# A nanobody at the strand and helix of an ACT domain

The site on this ACT domain-containing protein, from a freshwater metagenome, poses a mixed chemical problem. A β-strand offers backbone hydrogen bonds and nonpolar side chains, but charged residues flank it and line the neighbouring helix. A binder must cover the nonpolar surface without stranding polar groups away from water. The structures here are computed, so every effect on binding is a prediction rather than a measurement.

Target sequence: MRSIGEAKTSYYLNLKVSDESGVLAAISNEFAKHDVSIQAVRQDGEGDAASLIIRTHEAPESRLRATVEALESMTAVREVLGVMRVEGAGA

Starting nanobody: QVQLQESGGGLVQAGGSLRLSCAKSGRGLILLAMGWFRQAPGKEREFVAAIGLFGGKTNYADSVKGRFTILRDKGMNTAYLQMNSLEPEDTAVYYCAAAGRGSLSRGSFSFWGQGTQVTVSS

Here is the predicted structure of the unmutated complex.
Amino acid sequence: MRSIGEAKTSYYLNLKVSDESGVLAAISNEFAKHDVSIQAVRQDGEGDAASLIIRTHEAPESRLRATVEALESMTAVREVLGVMRVEGAGA
Amino acid sequence: QVQLQESGGGLVQAGGSLRLSCAKSGRGLILLAMGWFRQAPGKEREFVAAIGLFGGKTNYADSVKGRFTILRDKGMNTAYLQMNSLEPEDTAVYYCAAAGRGSLSRGSFSFWGQGTQVTVSS
């Protein structure tokens, strides 16, 4: 039986982030540390903190989960507002 | 669609221990937190404990701190509530709950199980 952590998928993330300079770079670096490639980033403004919406390329689920865990521990990431598994990425 | 299933409820004597489990099934939305609430007859549902599914941060109601421990299985979207030193006042229906957000606050929980009865006899 294949481990869920080895299956490839992509994530769609919604992050509430600080409005400080360098936040996007710090978040991007976190994805790179886990060898997860970002497909698209969109900033969506609500209130006094920015919302970043990120879609990843396909990666093993274990790397995607580790990336989310690391994002949750970053000071610049005030809250992970949602994570969704995206099927059919690239198709 | 997300479904939550509790197990492990039952009857236990005061001072005893019980372990509840909650397993998530369904596809789509990834849960970021799971937790436990309880409701005694005639009372409002109250928060018991919550845990982040990625970072493992925990939050406990004051009434259960030191007696209850919330745990998670990182790879399986399962949460456990280890209940020690049970008191008759812990008697309630215990509900598993889950959130699609990283906050562990009471208002973040949107998905609910059907509940499991815990009865603590004196």
């Amino acid at each position: 039986m294949r481990s869920i952590g080895e299956a490839k998928t992509s994530y769609y993330l919604n992050l509430k982030v600080s409005d400080e300079s360098g936040v996007l770079a710090a978040i991007s670096n976190e994805f790179a540390k886990h060898d997860v490639s970002i497909q698209a980033v969109r900033q969506d403004g609500e209130g006094d903190a920015a919302s970043l919406i990120i879609r990843t390329h396909e990666a093993p689920e274990s790397r995607l989960r580790a990336t989310v865990e690391a994002l949750e521990s970053m000071t610049a990431v005030r809250e992970v507002l949602g994570v969704m598994r995206v099927e059919g990425a690239g198709a | 669609q997300v479904q939550l299933q509790e197990s492990g409820g039952g009857l236990v004597q005061a001072g005893g221990s019980l372990r509840l489990s909650c397993a998530k099934s369904g596809r789509g939305l990834i849960l970021l937190a799971m937790g436990w609430f309880r409701q005694a007859p005639g009372k409002e549902r109250e928060f018991v404990a919550a845990i982040g599914l990625f970072g493992g941060k925990t939050n406990y109601a004051d009434s259960v701190k030191g007696r209850f421990t919330i745990l998670r299985d990182k790879g399986m979207n399962t949460a456990y509530l280890q209940m020690n030193s049970l008191e008759p006042e812990d008697t309630a229906v215990y509900y598993c709950a889950a959130a699609g957000r990283g906050s562990l606050s009471r208002g973040s929980f949107s998905f609910w199980g059907q509940g499991t009865q815990v009865t603590v006899s004196s």

Numbering is sequential along each chain, not by an antibody scheme. Each candidate is made from, and compared with, the best design so far, called the baseline.

## The helix contact and the flanking loops

The first candidate carries G55S in CDR2, where the backbone of Gly55 hydrogen-bonds to target Glu72. Its predicted binding far surpasses that of the starting design, and it becomes the baseline. Ser55 only grazes Glu72, while binder Gly28 gains a backbone hydrogen bond to target Arg85. Serine may steady the loop, but its own contacts do not explain so large a gain.

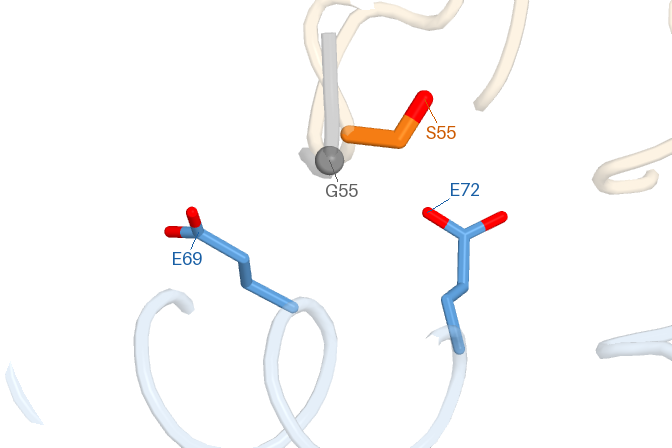
G55S beside target Glu69 and Glu72, with the old side chain gray, the new one orange and target residues blue. These views use one predicted model apiece and draw its polar contacts as dashes; only those that persist from model to model count as bonds in the text.

L29D+G100A+S103K alters CDR1 and CDR3. Leu29 brushes target Val83 and Met84, Gly100 brushes Leu81 through Val83, and the Ser103 backbone hydrogen-bonds to Glu79. This candidate is predicted to bind more loosely and is dropped. The new residues touch only lightly, and the hydrogen bonds from binder positions 28 and 103 disappear. Those losses may contribute, but no single mutation can be blamed.

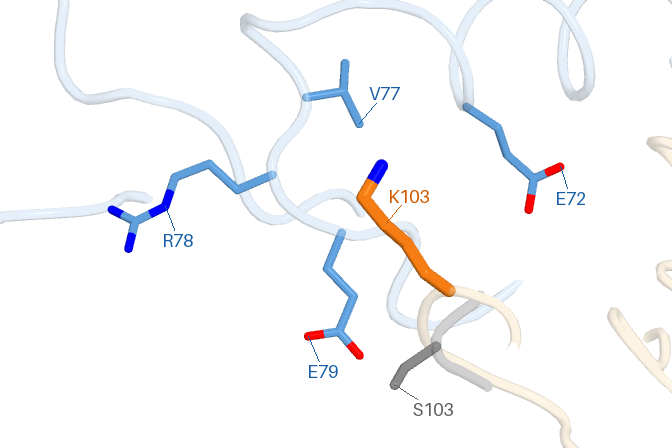
S103K near target Glu72, Val77, Arg78 and Glu79.

L29F+L32M+R101V replaces Leu29 together with Leu32, which rests on target Val80 and Val83, and Arg101, which lies against Leu81 and forms a salt bridge with Glu79. In the model, the combination strongly disfavors complex formation. No reliable placement emerges; lost charge pairing and disturbed nonpolar packing are both plausible causes.

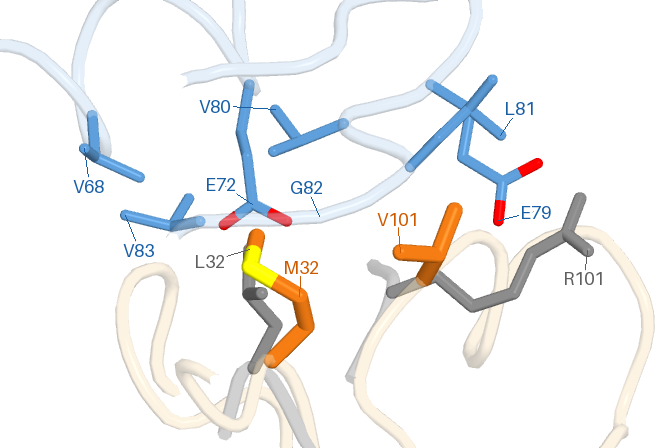
L32M+R101V laid onto the baseline pose, near target Glu79, Val80, Leu81 and Val83.

L29P+S110T changes the lightly touching Leu29 and Ser110, which has no lasting target contact. Predicted affinity rises, and both mutations enter the baseline. Pro29 still only brushes target Val83 and Met84, and Thr110 stays clear. The Gly28 hydrogen bond and a salt bridge from binder Arg27 to target Glu87 are lost, so neither appears essential. Proline may stiffen CDR1, though its effect is not isolated.

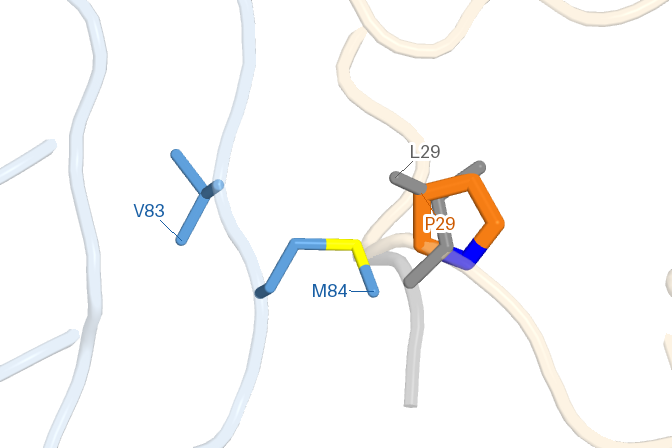
L29P beside target Val83 and Met84.

## Backbone pairing along the strand

G102M adds a side chain to Gly102, whose backbone hydrogen-bonds with that of target Val80. Predicted binding trails the baseline by a wide margin. The model finds no dependable arrangement, probably because methionine is too large for a position where the backbones approach so closely.

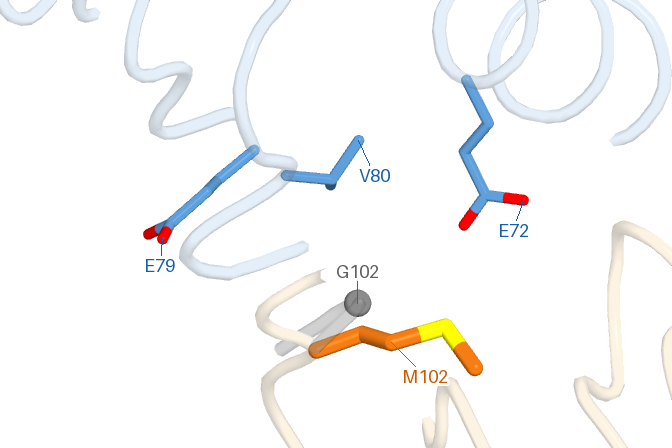
G102M near target Glu72, Glu79 and Val80.

P29Y+G102K changes the same glycine along with Pro29, at the rim near target Val83 and Met84. The candidate is expected to bind far more loosely, and its position on the target is uncertain. Crowding by lysine would fit the methionine result, although tyrosine may contribute.

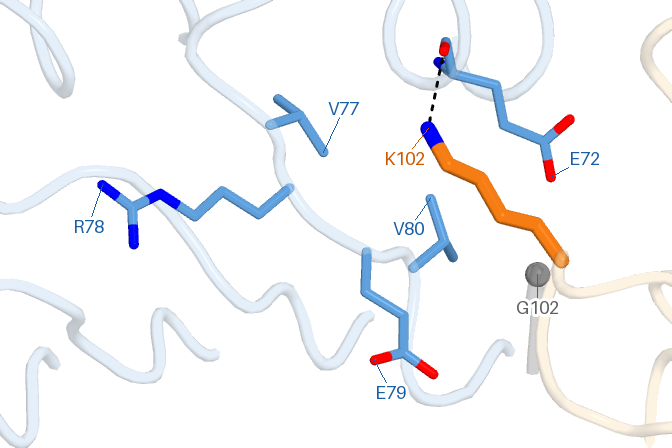
G102K near target Glu72 and the stretch from Val77 to Val80.

R101M+G102P+S103R rewrites the CDR3 segment that holds target Glu79, Val80 and Leu81. Relative to the baseline, it seems to strongly disfavor the modelled complex, leaving no trustworthy contacts. Proline lacks the amide hydrogen used in strand pairing, and methionine cannot form a salt bridge; either could matter.

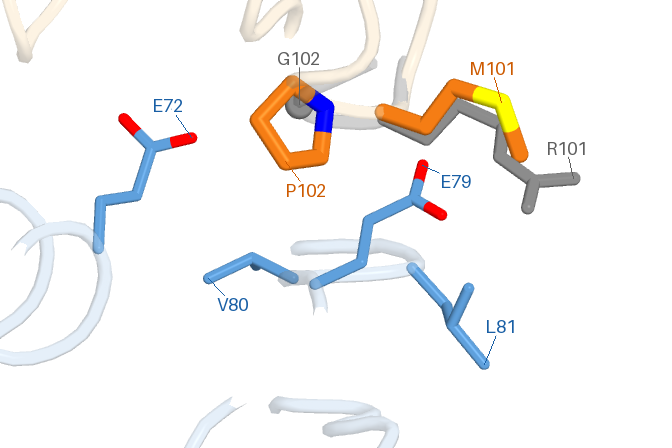
R101M+G102P laid onto the baseline pose, near target Glu72, Glu79, Val80 and Leu81.

I30T+R101S changes Arg101 and Ile30, which packs against target Tyr11, Val83 and Arg85 and pairs with the Val83 backbone. Computed affinity falls sharply, and no convincing complex forms. Shrinking both side chains probably weakens both ends of the strand contact at once.

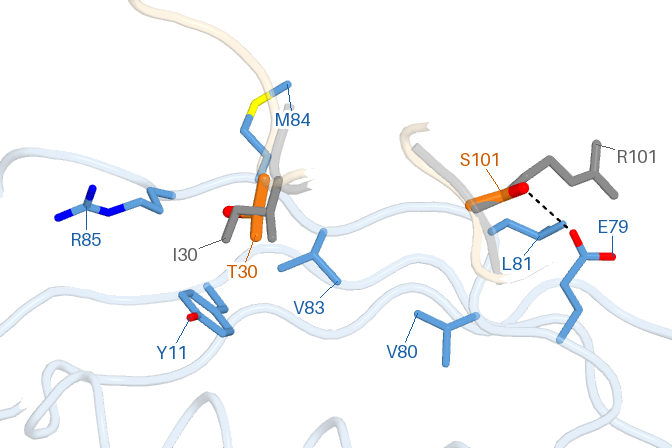
I30T+R101S near target Tyr11, Glu79, Leu81, Val83 and Arg85.

G102S+S103R+R106P replaces Gly102 and Ser103, whose backbones bond to target Val80 and Glu79, and Arg106, which has no steady contact. Its predicted binding surpasses that of the baseline, and all three mutations are carried forward. Ser102 keeps the backbone pairing, adds a hydrogen bond to the Val80 backbone and packs against Val80 and Glu72. Serine thus seems small enough to fit while offering a useful hydroxyl. Arg103 keeps its backbone bond and adds packing and a salt bridge at Glu79, despite the like charge of target Lys16 nearby. Pro106 stays off the target, and the credit cannot be divided.

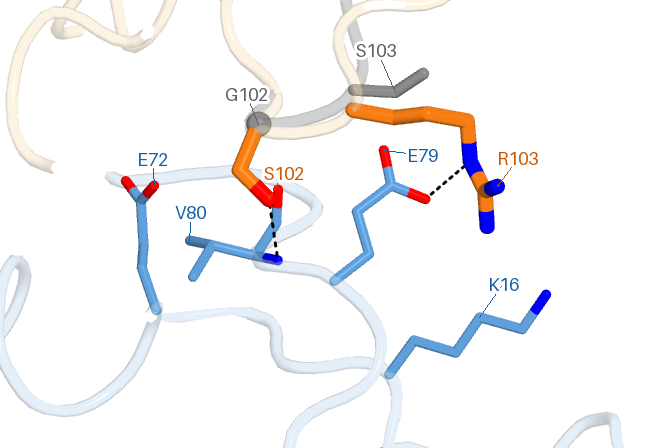
G102S+S103R with target Lys16, Glu72, Glu79 and Val80.

## Side chains in and around CDR3

G100L enlarges Gly100, which skims target Leu81, Gly82 and Val83. The candidate is predicted to bind much like the baseline and is not retained. Leu100 remains marginal, although binder Leu32 gains packing on Gly82. The added bulk apparently finds no pocket to fill.

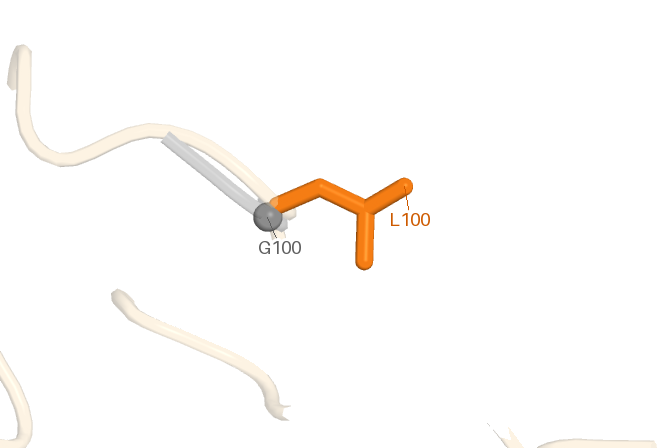
G100L, with no target residue close enough to be drawn.

A99S+G100L+R103S repeats that mutation, changes the noncontacting Ala99 and removes the arginine paired with target Glu79. It seems to leave predicted complex formation about unaffected, so the baseline stands. Ser99 makes no steady contact, and Leu100 and Ser103 touch only lightly. The Arg103 salt bridge therefore looks dispensable here, perhaps because repulsion from target Lys16 offsets it.

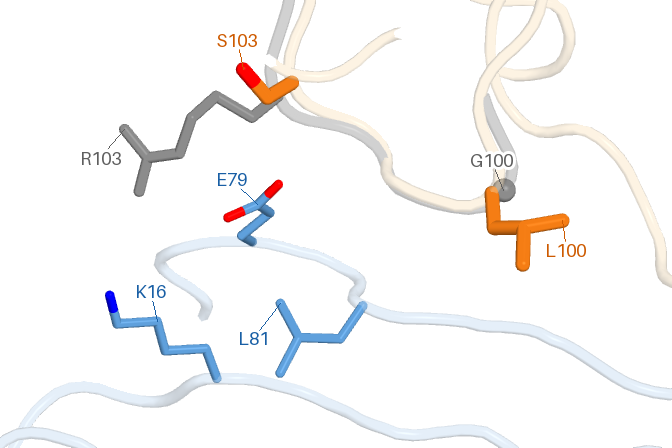
G100L+R103S near target Lys16, Glu79 and Leu81.

S102M+R103K replaces Ser102, fitted against target Glu72 and Val80, and Arg103, paired with Glu79. Predicted affinity falls steeply, with no credible binding geometry. Methionine is the likelier cause, since it has the same effect when introduced alone.

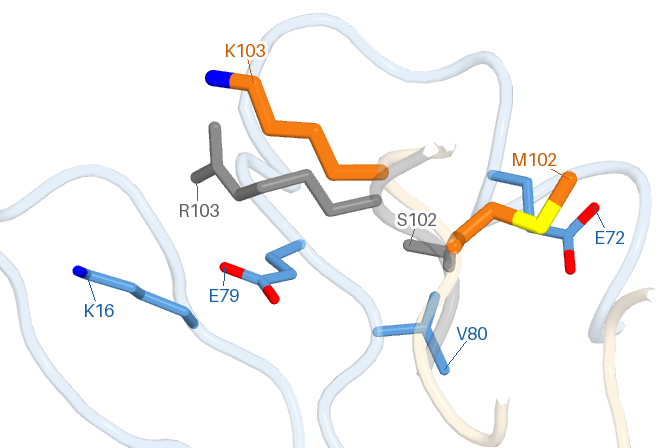
S102M+R103K near target Lys16, Glu72, Glu79 and Val80.

## CDR2 and the helix face

G52R places arginine at Gly52, which has no persistent target contact. Predicted binding resembles that of the baseline, which is kept. Arg52 just reaches target Glu72 without forming a salt bridge, and binder Ser102 loses its packing there. Mere proximity of opposite charges appears insufficient.

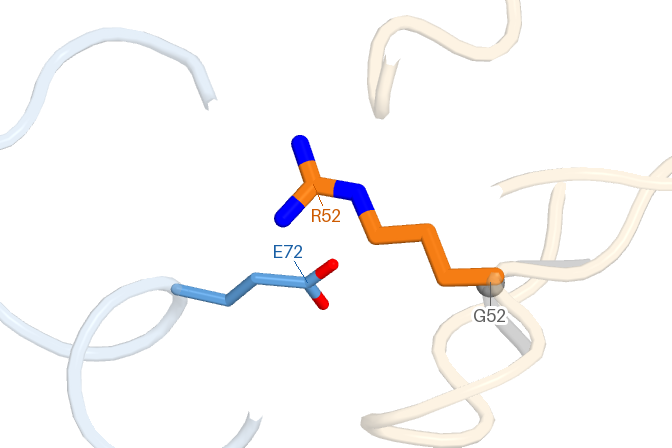
G52R beside target Glu72.

S55N+R103K changes Ser55, which by now packs against target Glu72, and Arg103 at Glu79. This candidate is expected to bind about as well as the baseline and is not adopted. Asn55 hydrogen-bonds to Glu72, while Lys103 keeps the backbone bond and packing at Glu79 without the salt bridge. Both positions seem to accept alternative polar residues.

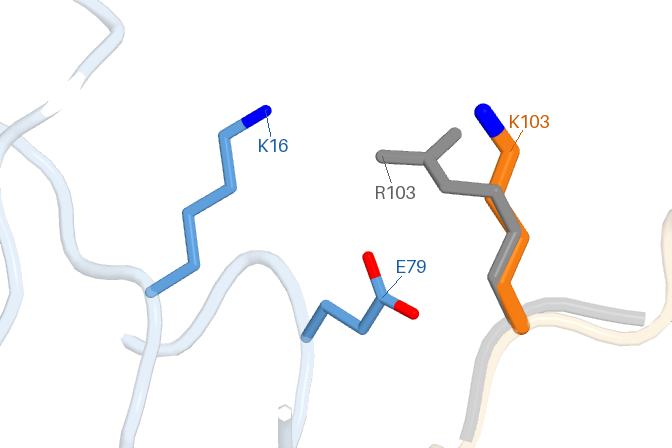
R103K near target Lys16 and Glu79.

L32K+F54E puts charges in place of Leu32, on target Val80 and Val83, and Phe54, on Arg65, Val68 and Glu69. The pair seems to strongly disfavor the computed complex, and no reliable pose results. Burying charges against valines is probably costly, and Glu54 could also repel target Glu69.

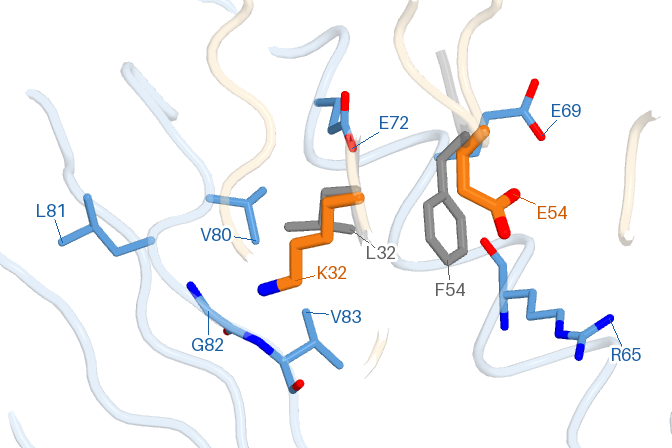
L32K+F54E laid onto the baseline pose, near target Arg65, Glu69, Val80 and Val83.

## The two ends of the strand

R101D+R103N removes both arginines that pair with target Glu79. Predicted affinity falls greatly, and the binder cannot be placed with confidence. Since position 103 tolerates other residues, repulsion between Asp101 and Glu79 is the more plausible explanation.

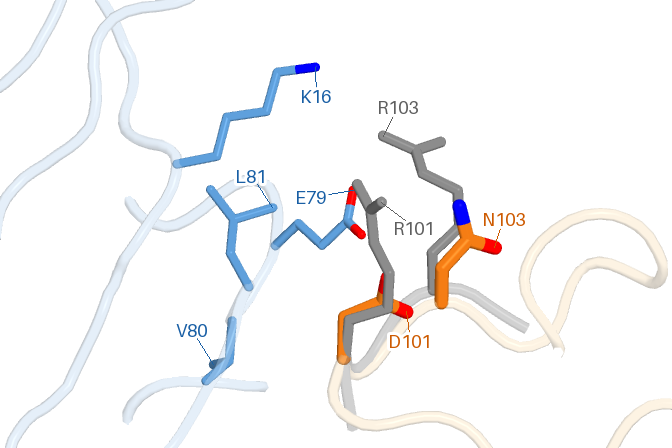
R101D+R103N near target Lys16, Glu79, Val80 and Leu81.

I30Y+R101G changes Ile30, on target Tyr11, Val83 and Arg85, and Arg101, on Glu79 and Leu81. Predicted binding resembles that of the baseline, which remains in place. Tyr30 preserves the backbone pairing, extends its packing to target Glu61, Leu64 and Met84, and hydrogen-bonds to Glu61 and Arg85. Gly101 makes only glancing contact, binder Phe54 loses its packing on target Glu69, and binder Arg103 loses its backbone bond to Glu79. Tyrosine may compensate for these losses; in any case, Arg101 is not required in every setting.

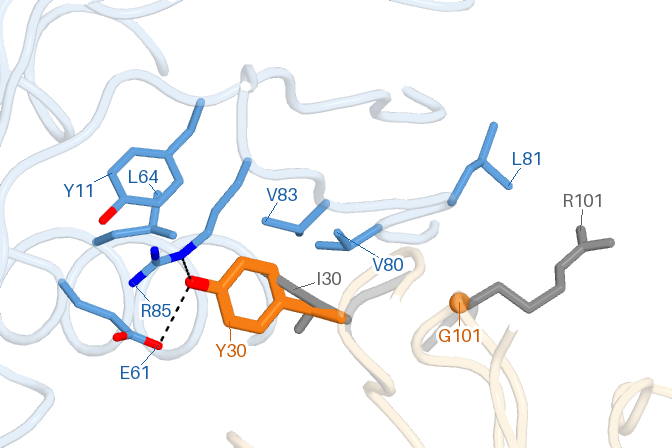
I30Y+R101G near target Tyr11, Glu61, Leu64, Leu81, Val83 and Arg85.

## What the target asks of a binder

The best design carries L29P+G55S+G102S+S103R+R106P+S110T. It is predicted to bind far better than the starting nanobody, with moderate confidence in the modelled interface.

Final sequence: QVQLQESGGGLVQAGGSLRLSCAKSGRGPILLAMGWFRQAPGKEREFVAAIGLFSGKTNYADSVKGRFTILRDKGMNTAYLQMNSLEPEDTAVYYCAAAGRSRLSPGSFTFWGQGTQVTVSS

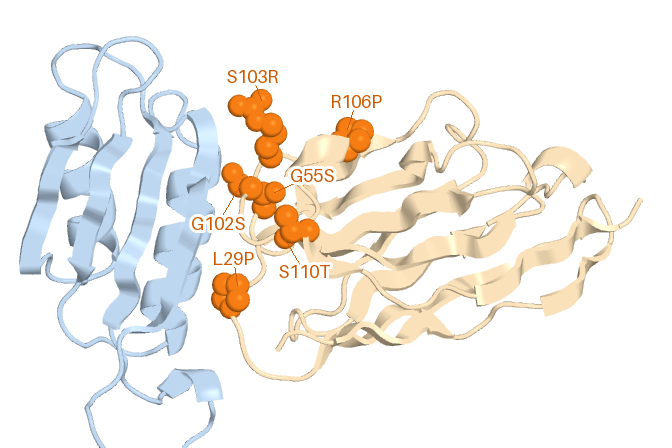
The final complex, with the target pale blue, the binder pale orange and side chains that differ from the start as orange spheres.

The predictions favor backbone pairing from binder positions 30 and 102 to target Val83 and Val80. Position 102 needs a small residue, serine or glycine. Isoleucine or possibly tyrosine at 30, leucine at 32 and phenylalanine at 54 cover the nonpolar surface, while serine or asparagine at 55 suits target Glu72. Arginine at 101 is the safest partner for target Glu79 and Leu81, since its loss is tolerated only alongside Tyr30. Position 103 is more permissive, and extra bulk at 52 or 100 brings no clear gain. The models argue against long side chains or proline at 102, an acid facing Glu79, charges at 32 and 54 together, and shrinking the side chains at both ends of the strand.